Interviewer: What is the target, and where does the binder sit?

Designer: It is an AlpA-family transcriptional regulator from Pseudomonadota, possibly just one domain. A 93-residue helical minibinder covers a site of helices and loops, where hydrophobic side chains lie beside charged ones. Every structure and binding outcome here comes from computation, not experiment.

Interviewer: The target's sequence is: MTEQIMTIKEVAGYLKVHERTVYRLAAKGELPAFKVANTWRFRLQDIDHWISQQTGTLASADAGQTDRGGES

The starting binder is: SLAKELDDLVVALMVIQHNLEEGKLSEKEARRTIRRVVRRIRRLRRKIGGGRYELERAIDVFTDIIDNPYVSKEDRRWARRERRRVKRKLAAQ

Predicted complex (target, then binder):
Amino acid sequence: MTEQIMTIKEVAGYLKVHERTVYRLAAKGELPAFKVANTWRFRLQDIDHWISQQTGTLASADAGQTDRGGES
Amino acid sequence: SLAKELDDLVVALMVIQHNLEEGKLSEKEARRTIRRVVRRIRRLRRKIGGGRYELERAIDVFTDIIDNPYVSKEDRRWARRERRRVKRKLAAQ
């Protein structure tokens, strides 16, 4: 049973964004995070789940152009 | 809000890149979708205010675009120019 807990720096590397972006999303409650001794921590499985939820949102946002191809 | 819209678009870039590197998207699909996302960021750029926090947020957004290896050269060049403009404006404050 391996549950990986990540720091802001590790999440930034995992998601390929700068640390400040991770911090901002966590502070706003948009990225699943918790605090240990007043320091942000992240569960890898929560991050992966969150990514899956955002993928569904992207699909909805991408559906804005069904041009003439939507013949159903 | 503008701040929420920008955060959603940055999240979109993160998710597309992550899914591509995990093998869940083709490179062609990822690059096309990223181009659409950056296009929307470019439209929103005009609404970014001149306050210090707003300018610092803009720098973060442009940096995320610049460092994304799947962003087109044209969009990356645009983001570098805009980041330089914002950095100069911030330094003048």

The first round makes two binder changes, Gln17→Asp and Thr33→Tyr. What happens?

Designer: Predicted binding is essentially unchanged. On helix 1, the shorter aspartate nearly loses contact with the target's Lys16, while on helix 2 the tyrosine reaches its Asp62. Binder Asp7 also loses a salt bridge to target Arg24. The starting design remains the running best.

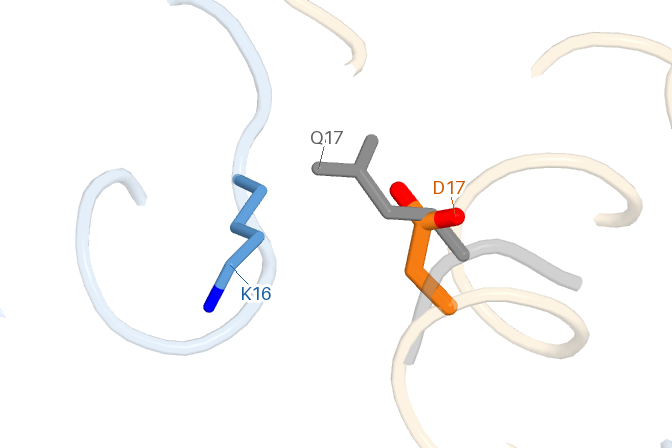
Gln17→Asp beside target Lys16, with the old side chain gray, the new one orange and target residues blue. The close-ups each come from a single predicted structure, whose polar contacts are dashed; the text counts only contacts that most of the models share.

Interviewer: What about Asp7→Met, on helix 1?

Designer: It is expected to hurt, and is dropped. Aspartate forms salt bridges with the target's Arg24 and Lys28, which neutral methionine cannot do. That may be the cost, though the variant has no reliable modelled placement.

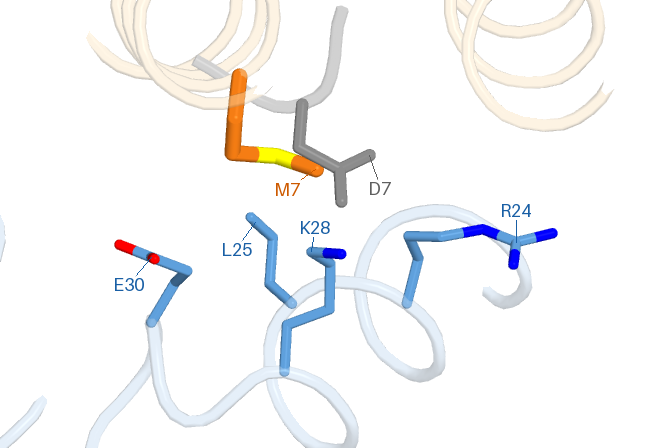
Asp7→Met with target Arg24, Leu25, Lys28 and Glu30.

Interviewer: And Ala12→Val with Val15→Leu?

Designer: The pair is predicted to weaken binding, so neither stays. Both original helix 1 residues rest against target Leu58, and Val15 also meets the target's Gln54 and Thr55. Larger side chains might crowd this patch, but the variant's position is uncertain and neither change is isolated.

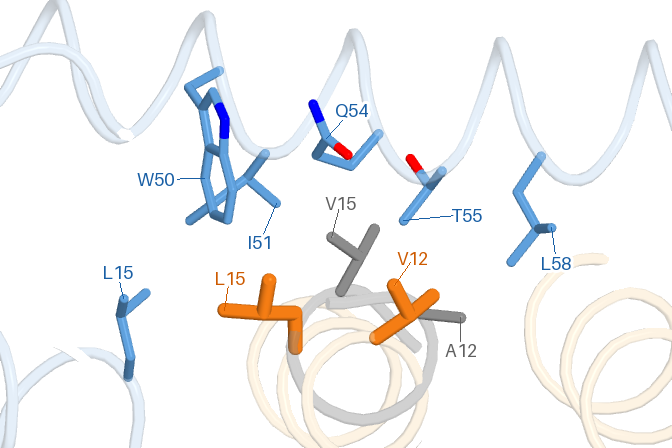
Ala12→Val and Val15→Leu near target Gln54, Thr55 and Leu58.

Interviewer: How do Val11→Arg and Arg36→His fare?

Designer: Predicted binding is reduced, and both are discarded. Binder Val11 lies against the target's Trp50 and Gln54, whereas Arg36, on helix 2, only grazes its Asp62. A long, charged side chain may suit valine's site poorly, but no dependable structure shows which change matters.

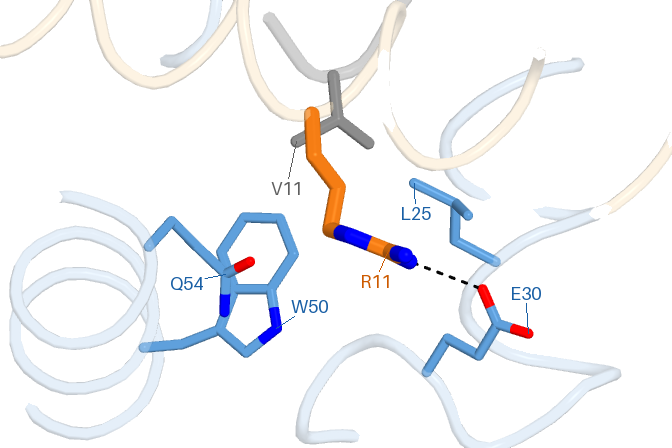
Val11→Arg among target Leu25, Glu30, Trp50 and Gln54.

Interviewer: What of Val11→Leu with His18→Leu?

Designer: Together they are predicted to impair binding, so the running best stands. The binder's His18 nestles against target Tyr14 and Ile51. Leucine alters the shape there and at position 11, suggesting that hydrophobicity alone is insufficient, although how this variant sits is unresolved.

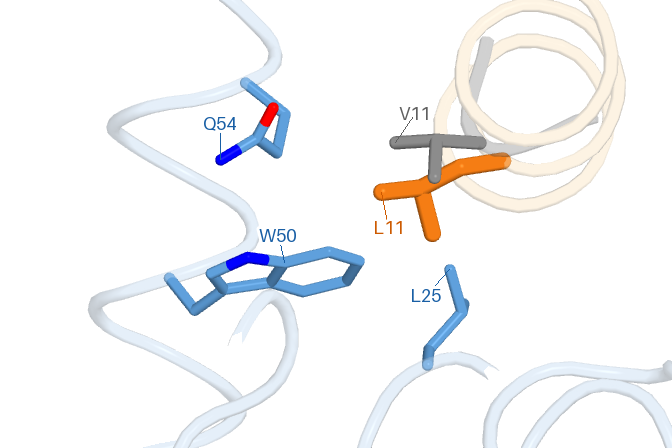
Val11→Leu, overlaid on the earlier design's pose, with target Leu25, Trp50 and Gln54.

Interviewer: And Arg36→Asp alone?

Designer: Predicted binding is about the same, and arginine stays. It only brushes target Asp62 in this design, and aspartate finds no lasting contact, so there seems little to lose.

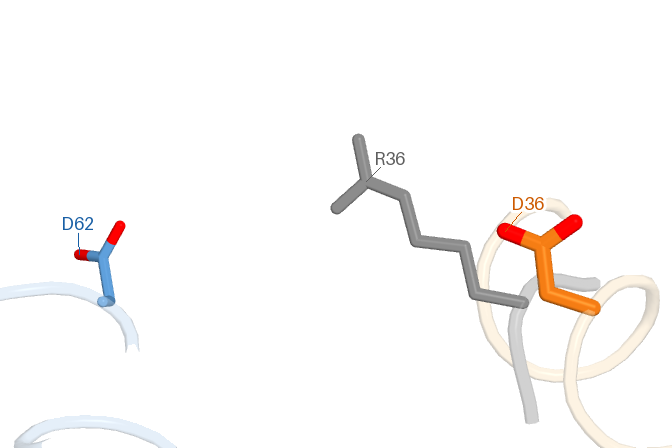
Arg36→Asp near target Asp62.

Interviewer: What does Ile16→Leu do?

Designer: It leaves predicted binding essentially unchanged and is not kept. Either helix 1 side chain leans on target Leu58, apparently making an equivalent hydrophobic contact.

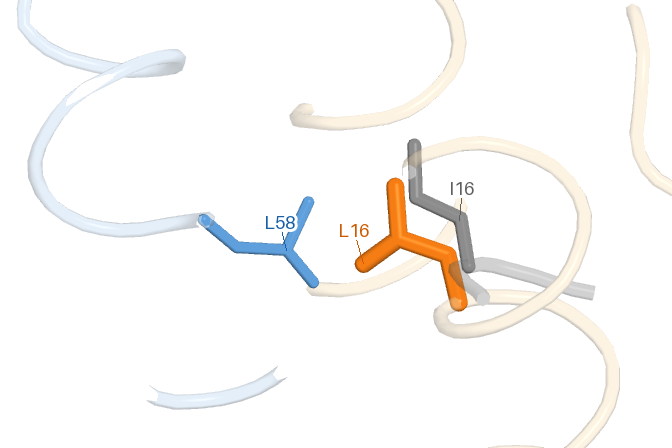
Ile16→Leu beside target Leu58.

Interviewer: And Met14→Ile, on the same helix?

Designer: That is predicted to strengthen binding, giving a new running best. Methionine touches the target's Leu15, Val17, Leu25 and Trp50, while isoleucine retains only Leu15 and Val17. Contacts alone don't explain the gain; perhaps the stiffer, branched side chain gives up less freedom on binding.

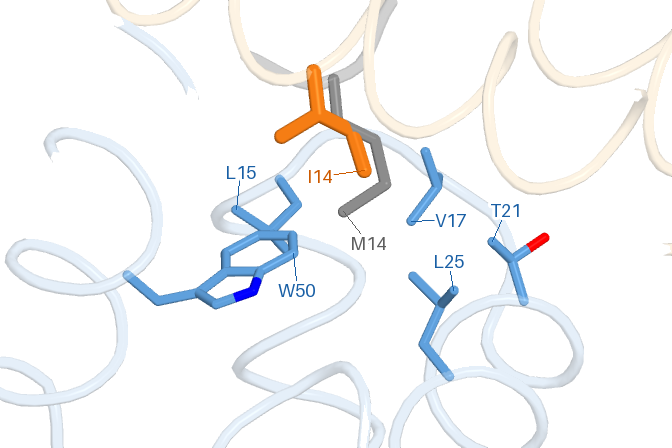
Met14→Ile among target Leu15, Val17, Leu25 and Trp50.

Interviewer: How about Ala12→Leu?

Designer: It is expected to help, and carries forward. Alanine scarcely reaches target Leu58 in the running best, whereas leucine settles against it, plausibly burying more hydrophobic surface. Leu58 also gains contact with binder Thr33 and loses it with binder Val15.

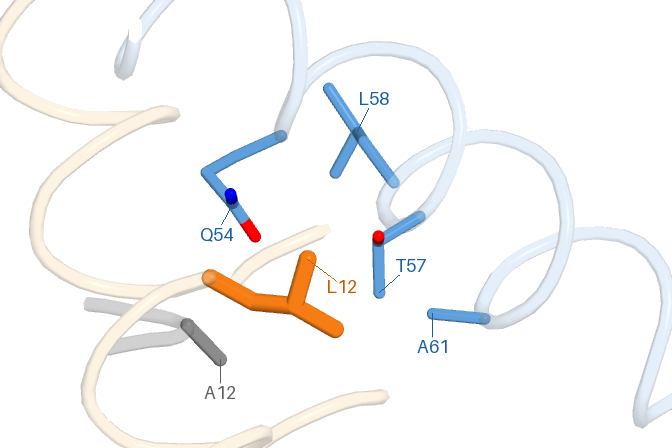
Ala12→Leu with target Gln54, Thr57, Leu58 and Ala61.

Interviewer: What comes of Arg36→Tyr?

Designer: Predicted binding is sharply reduced, so arginine stays. By now it forms a salt bridge with target Asp62, and tyrosine has no stable partner. Binder Thr33 also leaves target Leu58. The bridge may explain why this position matters more than when aspartate was tried.

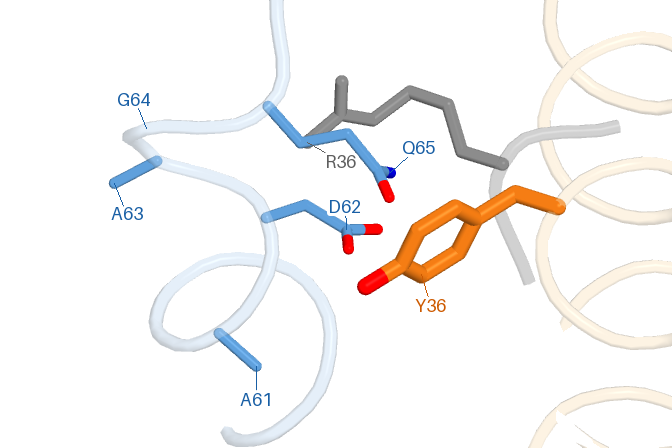
Arg36→Tyr near target Ala61 through Gln65, including Asp62.

Interviewer: And Glu21→Trp, on helix 1?

Designer: It is predicted to weaken binding greatly and is rejected. Glutamate makes a salt bridge with target Lys16. Tryptophan still lies against that lysine, but bulk apparently cannot replace the opposite charge.

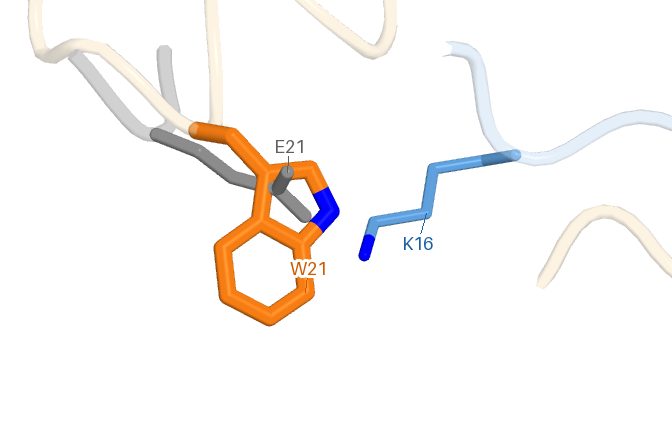
Glu21→Trp beside target Lys16.

Interviewer: What about Leu12→Pro?

Designer: Predicted binding holds roughly level, and leucine remains. Proline often disturbs helices, yet here it keeps the contact with target Leu58. Binder Thr33 loses that same partner, while binder Arg57 is no longer close to the like charge of target Lys28; these effects might offset each other.

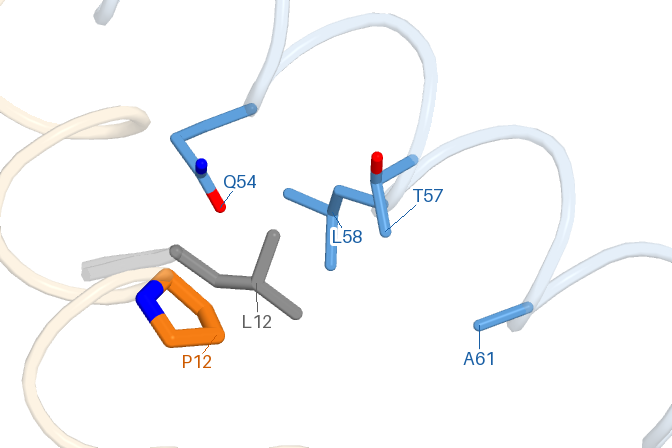
Leu12→Pro with target Gln54, Thr57, Leu58 and Ala61.

Interviewer: On helix 3, how does Asp60→Val fare?

Designer: It is expected to hurt, and is set aside. Aspartate forms salt bridges with the target's Arg20 and Arg24. Valine instead touches target His18 and Arg20, and binder Thr33 loses target Leu58. This small side chain probably offers too little surface to repay the lost bridges.

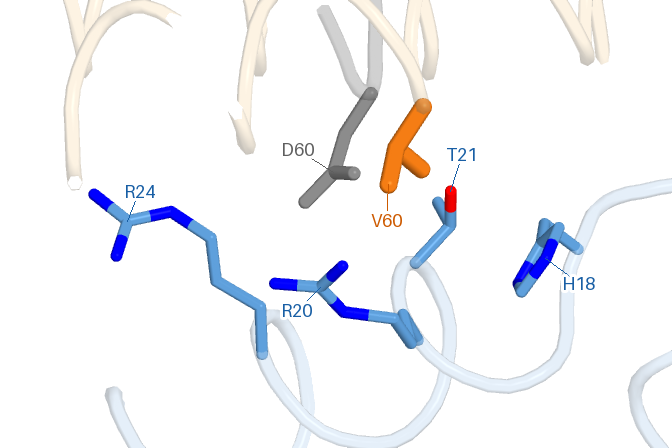
Asp60→Val with target His18, Arg20, Thr21 and Arg24.

Interviewer: And Ile16→Thr with Arg57→Asn?

Designer: Predicted binding is improved, and both join the running best. On helix 3, Arg57 sits near the target's positive Arg24 and Lys28; neutral asparagine merely skims Arg24. Threonine largely withdraws from target Leu58, and binder Val15 gains contact with target Trp50. Relief of repulsion is plausible, but neither change can take the credit alone.

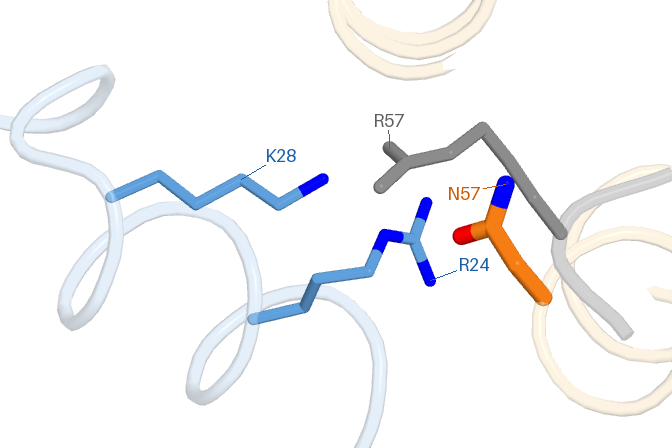
Arg57→Asn near target Arg24 and Lys28.

Interviewer: What does Asp64→His do, further along helix 3?

Designer: It is predicted to impair binding severely, so aspartate stays. Histidine keeps the hydrogen bond to target Thr21 and adds contact with its Val17, while binder Asp60 stops lying against target Arg20. That hardly explains so large a drop. A small acidic group may simply suit this basic neighborhood better.

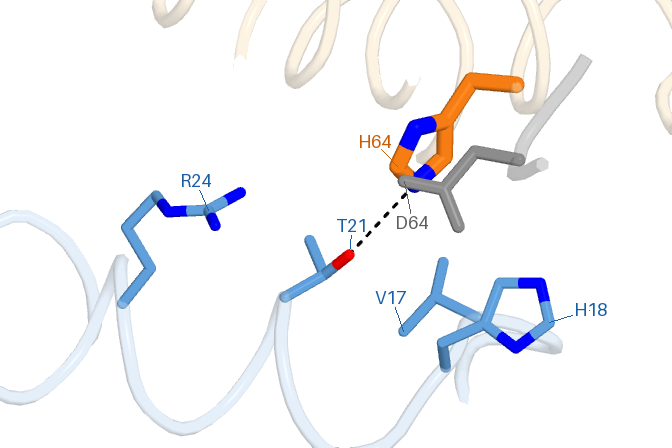
Asp64→His with target Val17, His18, Thr21 and Arg24.

Interviewer: How about Leu12→Ala with Asp60→Tyr?

Designer: The combination is predicted to improve binding and becomes the running best. Alanine still meets target Leu58. Tyrosine gives up the salt bridges and rests against target His18 and Arg20, as valine did, but its broad ring may cover them better. Binder Asp64 shifts its packing from target Thr21 to Val17 and regains a hydrogen bond to the target's His18 backbone. Meanwhile, binder Asp67 loses its hydrogen bond to that histidine, and binder Val15 leaves target Trp50. The two changes' contributions cannot be separated.

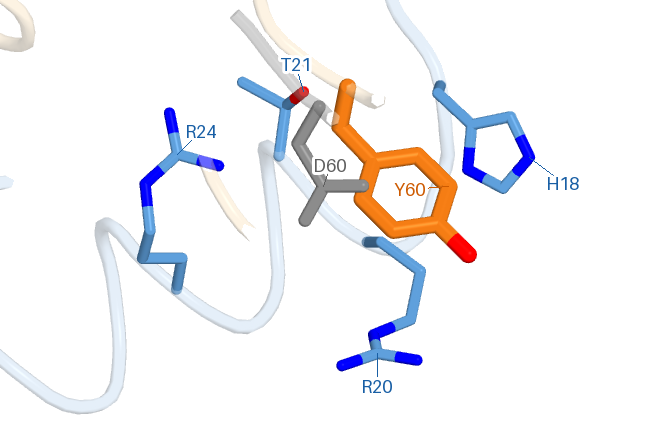
Asp60→Tyr with target His18, Arg20, Thr21 and Arg24.

Interviewer: And Lys4→Ile with Asn19→Ile, both on helix 1?

Designer: They are expected to hurt badly, and neither is kept. Lys4 forms a salt bridge with target Glu30, and Asn19 a hydrogen bond with target Thr55. Isoleucine can make neither, so either loss could matter, though the variant cannot be placed with confidence.

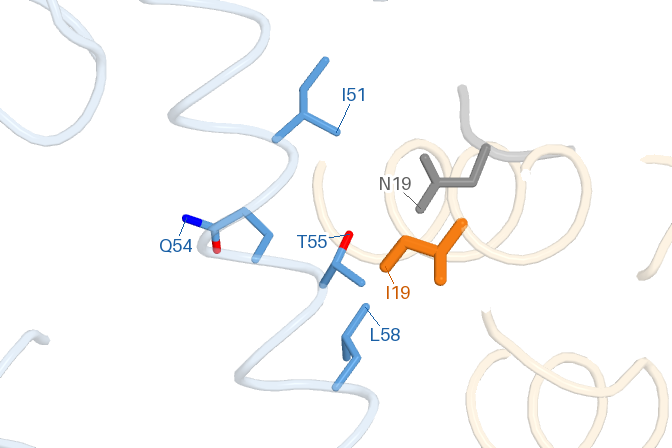
Asn19→Ile near target Ile51, Gln54, Thr55 and Leu58.

Interviewer: What about Asn57→Val?

Designer: Predicted binding is practically unchanged, so asparagine stays. Valine makes fuller contact with target Arg24 without evident benefit, suggesting that either neutral residue serves here.

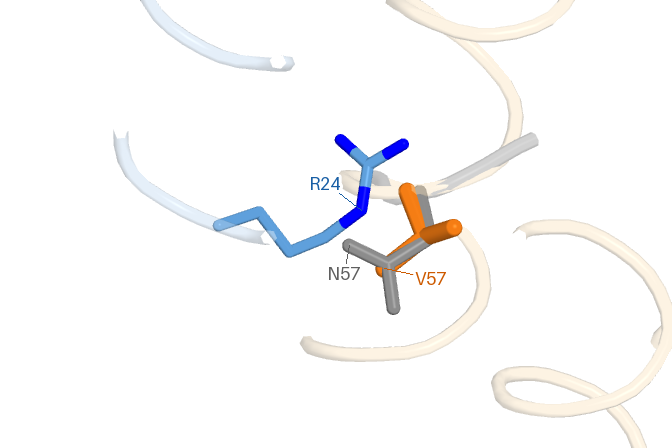
Asn57→Val beside target Arg24.

Interviewer: Which design comes out best overall?

Designer: The one carrying Met14→Ile, Ile16→Thr, Arg57→Asn and Asp60→Tyr, with position 12 back at alanine. Its predicted binding is greatly improved over the start, and its interface is modelled with confidence.

Its sequence is: SLAKELDDLVVALIVTQHNLEEGKLSEKEARRTIRRVVRRIRRLRRKIGGGRYELENAIYVFTDIIDNPYVSKEDRRWARRERRRVKRKLAAQ

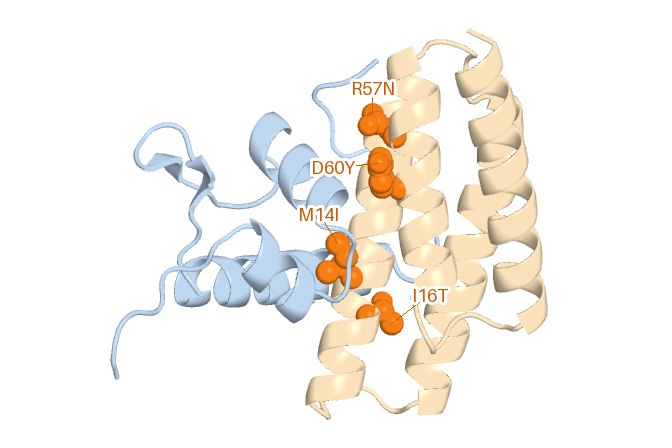
The whole final complex, with the target pale blue, the binder pale orange and side chains that differ from the start as orange spheres.

Interviewer: So what does this target want from a binder?

Designer: The predictions favor compact hydrophobic residues along helix 1. Binder Val11, Ala12, Ile14 and Val15 cover the target's patch around Leu15, Val17, Trp50 and Leu58, while binder His18 meets target Tyr14 and Ile51.

Around that core, they favor complementary polar partners: binder Lys4 for target Glu30, Asp7 for its Arg24 and Lys28, Asn19 for its Thr55, Glu21 for its Lys16, and Arg36 for its Asp62. On helix 3, they favor aspartate at 64 and, on evidence from paired changes, a neutral residue at 57 and tyrosine at 60.

They argue against enlarging several core residues together, or trading salt bridges for hydrophobic bulk. Tyrosine at 60 is the apparent exception to that trade, where a broad ring has the target's His18 and Arg20 to lie against.